Q: What is the target, and where does the antibody sit?

A: It is a nucleoside-diphosphate sugar epimerase/dehydratase from Waltera, possibly a single domain. The site spans helices and loops rich in charged residues, with some exposed hydrophobic ones.

Q: Here is the target sequence: MYNGVYTIEQYAYMHDTLMKWLKNKINGKSLGQRLLEMDISKVAIYGANELGKMVYNDIKESDVRVECFVDKNADKYSSSAEEIPVIKPSEISLLEKESYVLITPEYYFYEILTDLREKGITQERIISLAMIV

And the starting antibody Fv: VH: DVQLQESGPSLVKPSQTLSLTCSVTGDSITKYDSSWIRKFPGNRLEYMGYVSYSGKTFYNPSLKSRISITRDTSKNQYYLDLNSVTTEDTATYYCANRKPYYWGQGTLVTVSA VL: DIVLTQSPATLSVTPGNSVSLSCRASQSVYGQLHWYQQKSHESPRLLIKYATELVSGIPSRFSGSGSGTDFTLSINSVETEDFGMYFCQQDRTDLYTFGGGTKLEIK

The predicted pose of the binder on its target:
Amino acid sequence: MYNGVYTIEQYAYMHDTLMKWLKNKINGKSLGQRLLEMDISKVAIYGANELGKMVYNDIKESDVRVECFVDKNADKYSSSAEEIPVIKPSEISLLEKESYVLITPEYYFYEILTDLREKGITQERIISLAMIV
Amino acid sequence: DVQLQESGPSLVKPSQTLSLTCSVTGDSITKYDSSWIRKFPGNRLEYMGYVSYSGKTFYNPSLKSRISITRDTSKNQYYLDLNSVTTEDTATYYCANRKPYYWGQGTLVTVSA
Amino acid sequence: DIVLTQSPATLSVTPGNSVSLSCRASQSVYGQLHWYQQKSHESPRLLIKYATELVSGIPSRFSGSGSGTDFTLSINSVETEDFGMYFCQQDRTDLYTFGGGTKLEIK
């Protein structure tokens, strides 16, 4: 986490999202299934940390194709150790135009949304973890 | 649980349209994407394309406009039409999920005069 | 199209010996490479997903390794039920492609 500490409200919001996700998984509903119900078949996952990787592991078992991770620290990942590529936000133009960007660090959603829009990603292609739980 | 079963003619004449049906039981085809794959003599596999749970399609460019994949959600079935067949289309045709974890038994279609 | 080249085309082995089957991709597929077995008169069966993940119910004598362009399926102590065709498949791109196969047969 870039700032090191979340507020109590931020932790409560994240906890609510994670609890909904967990309840869905227990009831047999994956994030991939939710994405398909929204007519989303391709995603890039913004955030390659522990949460992003857990989101990837949920989605990869579905018909949704995960194109890559997007992370500002992409240079710290070994391509030989990753199942999919990790690209920098500055490389976002490499995404296929059909791909949605799924933002996992929800506290930074609007900052990341603004940056992606400035880089040419239309707002309708940008979603958060909370929107699919 | 989920089972896929191909059906259709085993012999098709050149220039005709090859038409196959996949009947799905155990779950609704509205929950996942549905695909066709074929295996040629000599064991070469070719992914032909899919129809999404919402009815959108993807086709192997090598099949160009000859291929059509459609579905009928009320019958829980999806279909392959391959136009203008030649003897090179002789193959075993499989229905499968888009990620092909589950395959039907396959049906051999011979294209011969 | 991503071309997957499997070698050898045919591998003859005495049961009890170990073998390795190769799959090489024409461009990187990262870890999005999967292995299937197809026995005579059967449909393909998934053995390994994502290069290294053994599928539930598949015997532990099967294992997968590699990333990028070079991948290996290993079978330790081949059993008589293991004879048949083995295919690799990539899903890095929208057009999924398969390797040409390796036939594993009794020596």

How do they meet?

A: All structures and substitution effects here are computed, not measured. Numbering is sequential along each chain. The heavy chain covers target Leu36, Asp39 and Asp63. The light chain rests on target Ile84 and Pro85 and forms salt bridges with Lys42, Lys60, Glu61 and Arg65. Each candidate is made from, and compared with, the best design so far, called the template.

Q: What is the binding consequence of light-chain G31K?

A: Greatly reduced predicted binding. Gly31, in CDR-L1, makes a backbone hydrogen bond with target Glu83. Lysine might seem suited to that acidic neighbour, but the candidate has no reliable pose to explain the loss.

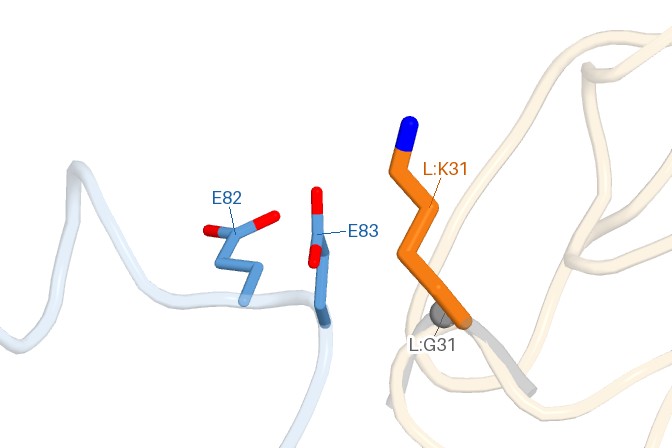
Light-chain G31K near target Glu82 and Glu83, with the old side chain gray, the new one orange and target residues blue. Here and below, any dashes link polar atoms that lie close in one sampled model; a bond that most other predictions lack is treated as absent in the text.

Q: Do heavy-chain D33I and K99M with light-chain R92Q improve complementarity?

A: No, predicted binding worsens sharply, and the pose becomes uncertain. In the template, heavy-chain Asp33 and Lys99 hold target Asp63, while Lys99 and light-chain Arg92 hydrogen-bond to the target backbone. Removing those basic side chains may be costly, but no substitution is isolated.

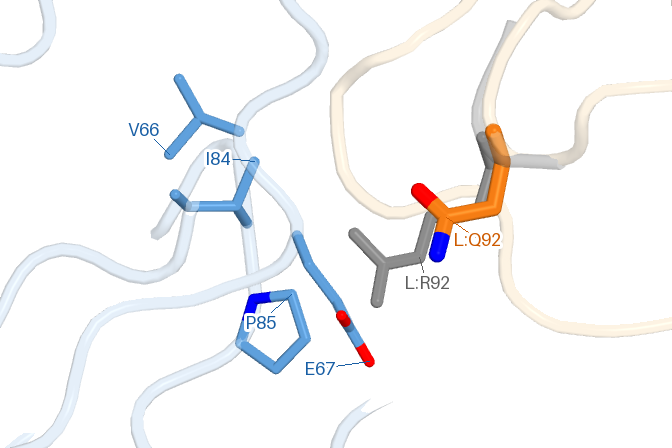
Light-chain R92Q, overlaid on the earlier pose, near target Glu67 and Pro85.

Q: What do heavy-chain Y32I and D33L with light-chain G31K do to affinity?

A: They raise predicted affinity, and this becomes the template. In CDR-H1, Leu33 keeps the backbone hydrogen bond to target Asp63 while removing a negative charge beside it, plausibly easing repulsion. Ile32, like the tyrosine, only grazes Asp63. Light-chain Lys31 lies against target Glu83 without glycine's backbone bond. Since G31K alone fares badly, the heavy-chain pair probably makes the difference.

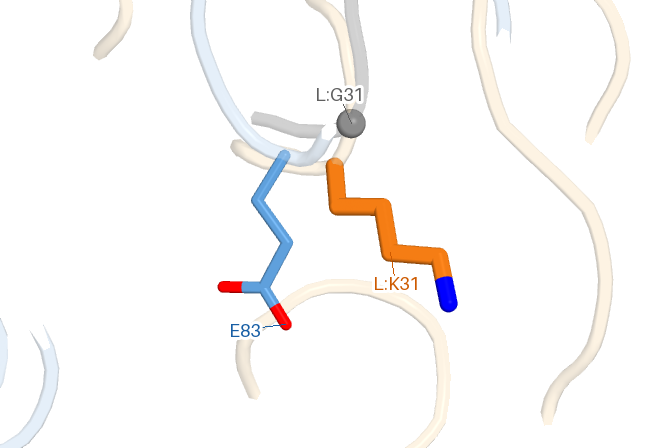
Light-chain G31K beside target Glu83.

Q: Should light-chain K31H, E53D and R92E count as a gain-of-binding variant?

A: No, it is predicted to lose heavily, with no dependable pose. Shortening Glu53 in CDR-L2 could strain its salt bridge to target Lys60, and reversing Arg92 puts an acid near target Glu67. Lys31's contact with target Glu83 is also at stake, so the cause stays open.

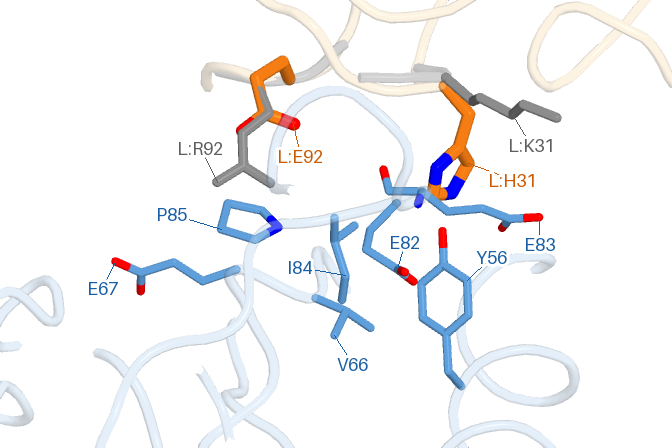
Light-chain R92E and K31H, overlaid on the earlier pose, near target Glu67, Glu83 and Pro85.

Q: Say we engineer in heavy-chain L33Y. Gain, loss or no real change?

A: No real change is predicted, so leucine stays. Tyrosine keeps the backbone bond to target Asp63 and also reaches Leu36, but the extra bulk brings no evident benefit.

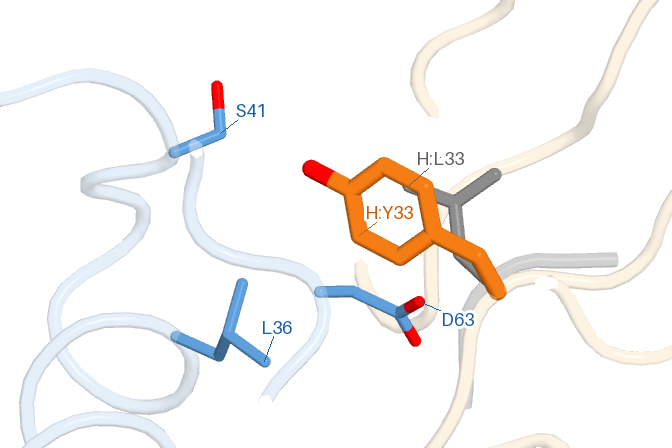
Heavy-chain L33Y with target Leu36, Ser41 and Asp63.

Q: How would you summarise light-chain Y50R, E53L and D91L?

A: Much weaker predicted binding, without a trustworthy pose. In the template, Tyr50 lies against target Lys60 and bonds to its backbone, Glu53 pairs with its charge, and Asp91 only brushes target Arg65. Adding a positive charge near Lys60 while removing its acidic partner may explain the loss.

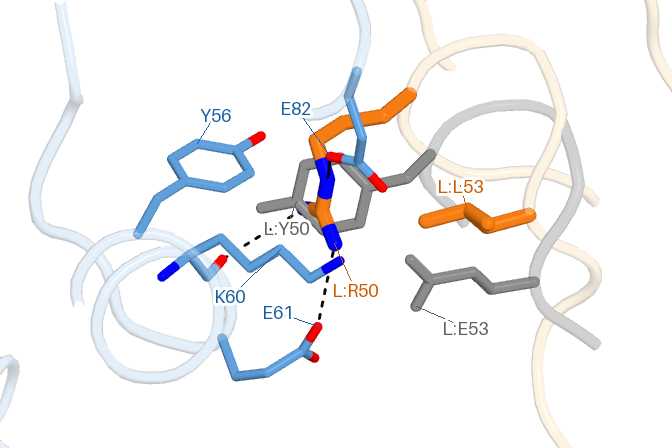
Light-chain Y50R and E53L near target Tyr56, Lys60 and Glu61.

Q: Does heavy-chain Y53R with light-chain V55M and R92Y improve the fit?

A: No, modelled binding is far worse, and the antibody cannot be placed reliably. Heavy-chain Tyr53 contacts target Leu36 and Asp63 in the template, while light-chain Val55 has no stable contact. Every candidate replacing light-chain Arg92 so far fares badly, though always alongside other substitutions.

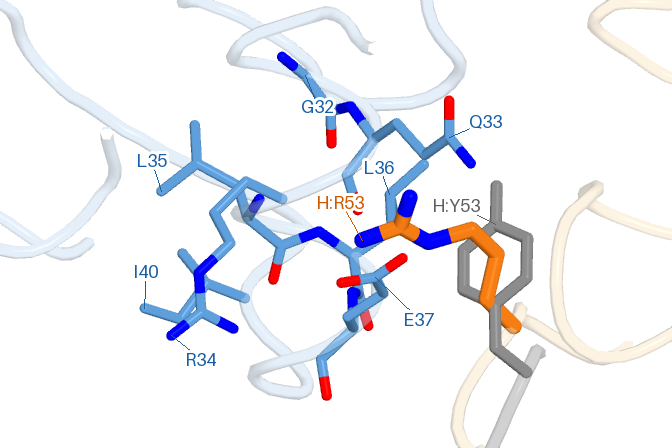
Heavy-chain Y53R, overlaid on the earlier pose, near target Gln33, Leu36 and Glu37.

Q: What does light-chain Y30N do to affinity?

A: Nothing meaningful; predicted affinity holds steady and tyrosine stays. Its ring lies against target Ser79, Glu83, Ile84 and Pro85. Asparagine still touches Ile84 and Pro85, and its hydrogen bonds to the backbone of Ser79 and Glu82 may offset the lost ring.

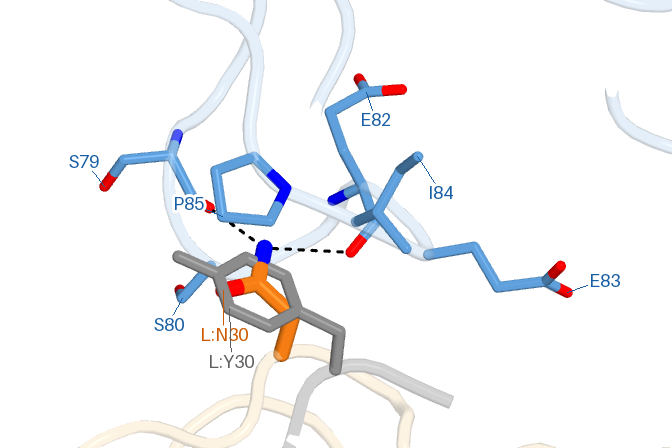
Light-chain Y30N with target Ser79, Glu82, Ile84 and Pro85.

Q: Do heavy-chain L33I and Y53F with light-chain K31Y make a gain-of-binding variant?

A: No, the predicted effect is neutral, and the template stands. Heavy-chain Ile33 adds contact with target Leu36 and Ser41, while Phe53 lacks the hydroxyl and loses the bond to target Asp63. Light-chain Tyr31 bonds to the backbone of target Ser80 and Glu83. Gains and losses may cancel.

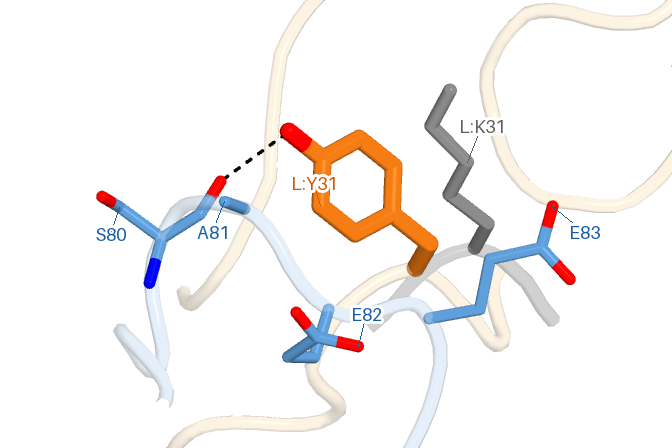
Light-chain K31Y with target Ser80, Glu82 and Glu83.

Q: Suppose we introduce heavy-chain Y53G, P100L and Y101R. Gain, loss or no real change?

A: A predicted gain, giving a new template. Gly53 in CDR-H2 gives up tyrosine's contacts with target Leu36 and Asp63, and CDR-H3 positions 100 and 101 have no consistent contact before or after. However, heavy-chain Lys31, Leu33 and Lys56 now rest against target Gln33, Leu36 and Asp39, respectively. The loops may settle better, though no single substitution can take the credit.

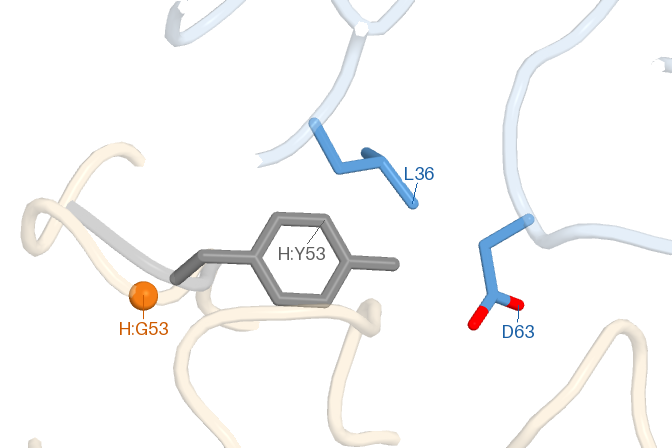
Heavy-chain Y53G with target Leu36 and Asp63.

Q: What is the binding consequence of light-chain Y30K?

A: Greatly reduced predicted binding, with no convincing pose. Tyr30 covers target Ile84 and Pro85. Asparagine is tolerated in the earlier template, so a long, charged side chain on this hydrophobic patch is a likelier problem than losing the ring.

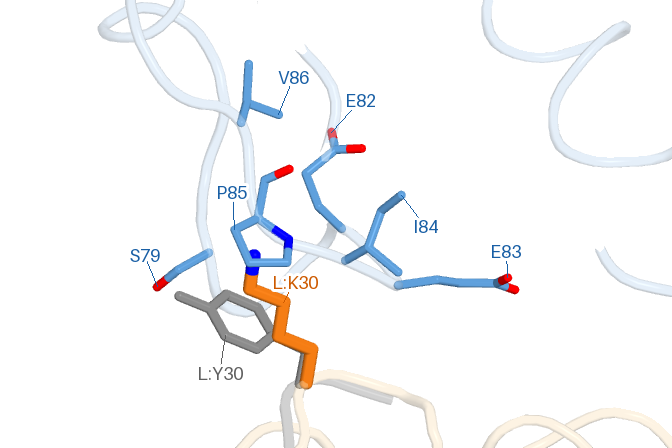
Light-chain Y30K, overlaid on the earlier pose, near target Ile84 and Pro85.

Q: Does light-chain Q32L improve complementarity?

A: No, predicted binding is essentially unchanged, so glutamine stays. Both side chains touch target Ile84, and making that contact more hydrophobic seems to add little.

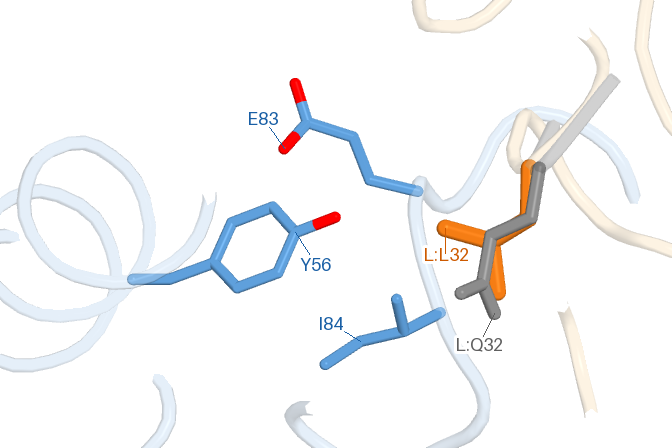
Light-chain Q32L with target Tyr56, Glu83 and Ile84.

Q: What does light-chain D91T do to affinity?

A: It raises predicted affinity and joins the template. This CDR-L3 position only skims target Arg65 either way, but light-chain Gln32 gains hydrogen bonds to target Tyr56 and the Glu83 backbone. The benefit looks indirect: neutral threonine may help that glutamine orient toward the target.

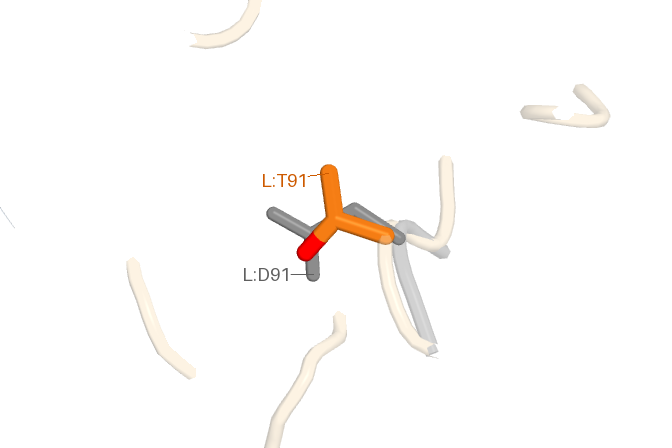
Light-chain D91T, with no target residue close enough to draw.

Q: Should light-chain Y30R be considered a gain-of-binding variant?

A: No, a large loss is predicted. Arginine keeps contact with target Pro85 but leaves Ile84. Neighbouring light-chain Lys31 and Gln32 lose the template's hydrogen bonds to the target Glu83 backbone, and Gln32 also lets go of target Tyr56. As with lysine, a long basic residue seems to unsettle this loop.

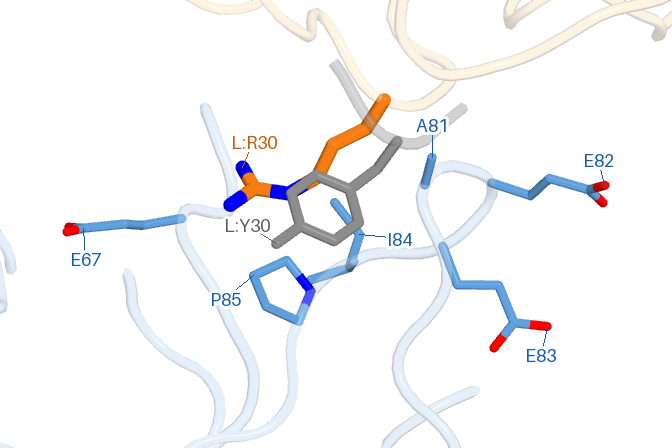
Light-chain Y30R with target Glu83, Ile84 and Pro85.

Q: Say we make heavy-chain I32G. Gain, loss or no real change?

A: No real change is expected, and isoleucine stays. Either residue scarcely reaches target Leu36 and Asp63. Heavy-chain Leu33 loses touch with target Leu36, and heavy-chain Arg98 loses its backbone bond to target Asp63, at little apparent cost.

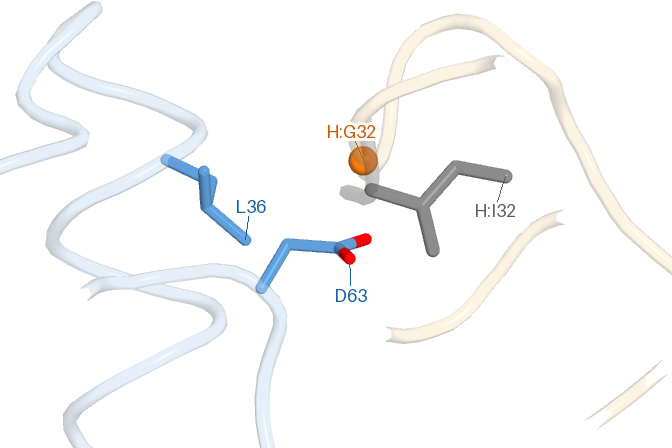
Heavy-chain I32G with target Leu36 and Asp63.

Q: How would you summarise heavy-chain T30V?

A: Unaltered predicted binding, so the template stands. Threonine grazes target Leu36 and Glu37, and the similarly sized valine grazes only Leu36, consistent with a peripheral position.

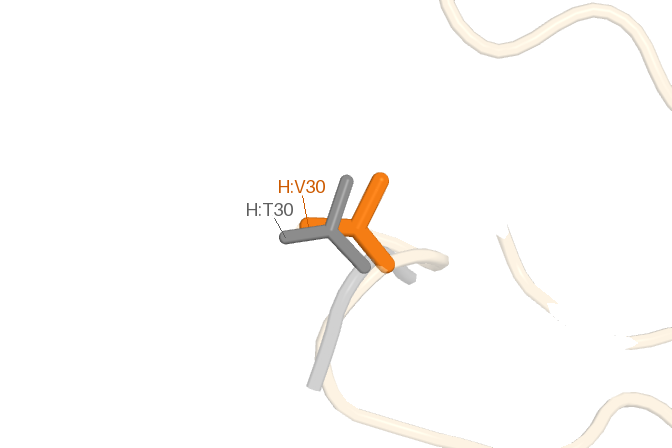
Heavy-chain T30V, with no target residue close enough to draw.

Q: Does heavy-chain R98N improve the fit?

A: No, predicted binding is about the same, and arginine stays. Asparagine lies against target Asp63 and keeps the hydrogen bond to it. That bond uses the binder's backbone, which may be why the charge is dispensable.

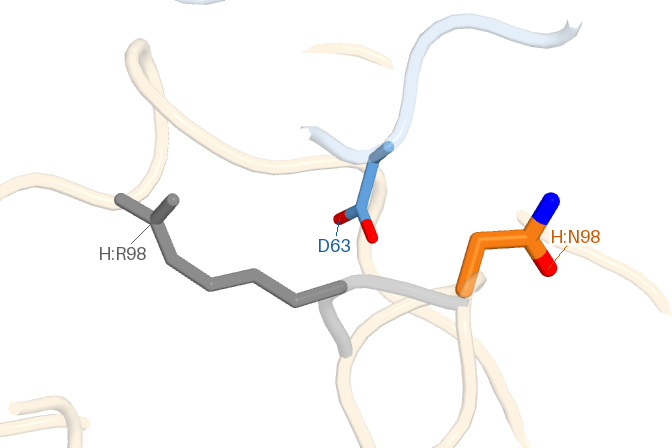
Heavy-chain R98N beside target Asp63, with the old binder overlaid on the new pose.

Q: Which design is best overall?

A: The one carrying heavy-chain Y32I, D33L, Y53G, P100L and Y101R with light-chain G31K and D91T. It is predicted to bind far better than the start, with a confidently modelled interface.

Its sequence is: VH: DVQLQESGPSLVKPSQTLSLTCSVTGDSITKILSSWIRKFPGNRLEYMGYVSGSGKTFYNPSLKSRISITRDTSKNQYYLDLNSVTTEDTATYYCANRKLRYWGQGTLVTVSA VL: DIVLTQSPATLSVTPGNSVSLSCRASQSVYKQLHWYQQKSHESPRLLIKYATELVSGIPSRFSGSGSGTDFTLSINSVETEDFGMYFCQQTRTDLYTFGGGTKLEIK

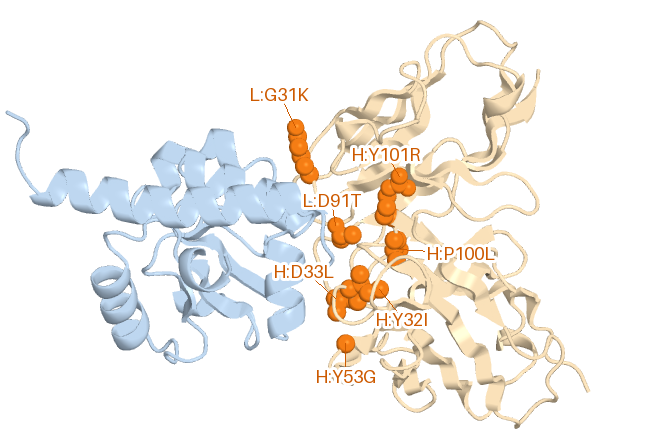
The whole final complex, with the target pale blue, the binder pale orange and side chains that differ from the start as orange spheres.

Q: What does this target want from a binder?

A: On the heavy chain, the predictions favor an uncharged, hydrophobic residue at position 33, against target Leu36 and Asp63. Leucine and tyrosine both serve. The best design also keeps heavy-chain Ser54 and Lys56 on target Asp39, and heavy-chain Lys99 bonding to the target backbone around Ser62, while needing no ring at heavy-chain position 53.

On the light chain, they favor neutral tyrosine or asparagine at position 30 over target Ile84 and Pro85, and threonine rather than aspartate at 91. Light-chain Lys49, Glu53 and Asp94 supply opposite charges for target Glu61, Lys60 and the Lys42/Arg65 pair, respectively.

The predictions argue against lysine or arginine at light-chain position 30, and probably against an acid beside target Asp63. Light-chain Lys31 depends on its context. Light-chain Tyr50, Glu53 and Arg92 and heavy-chain Lys99 look safest left alone, though that evidence comes only from combined substitutions.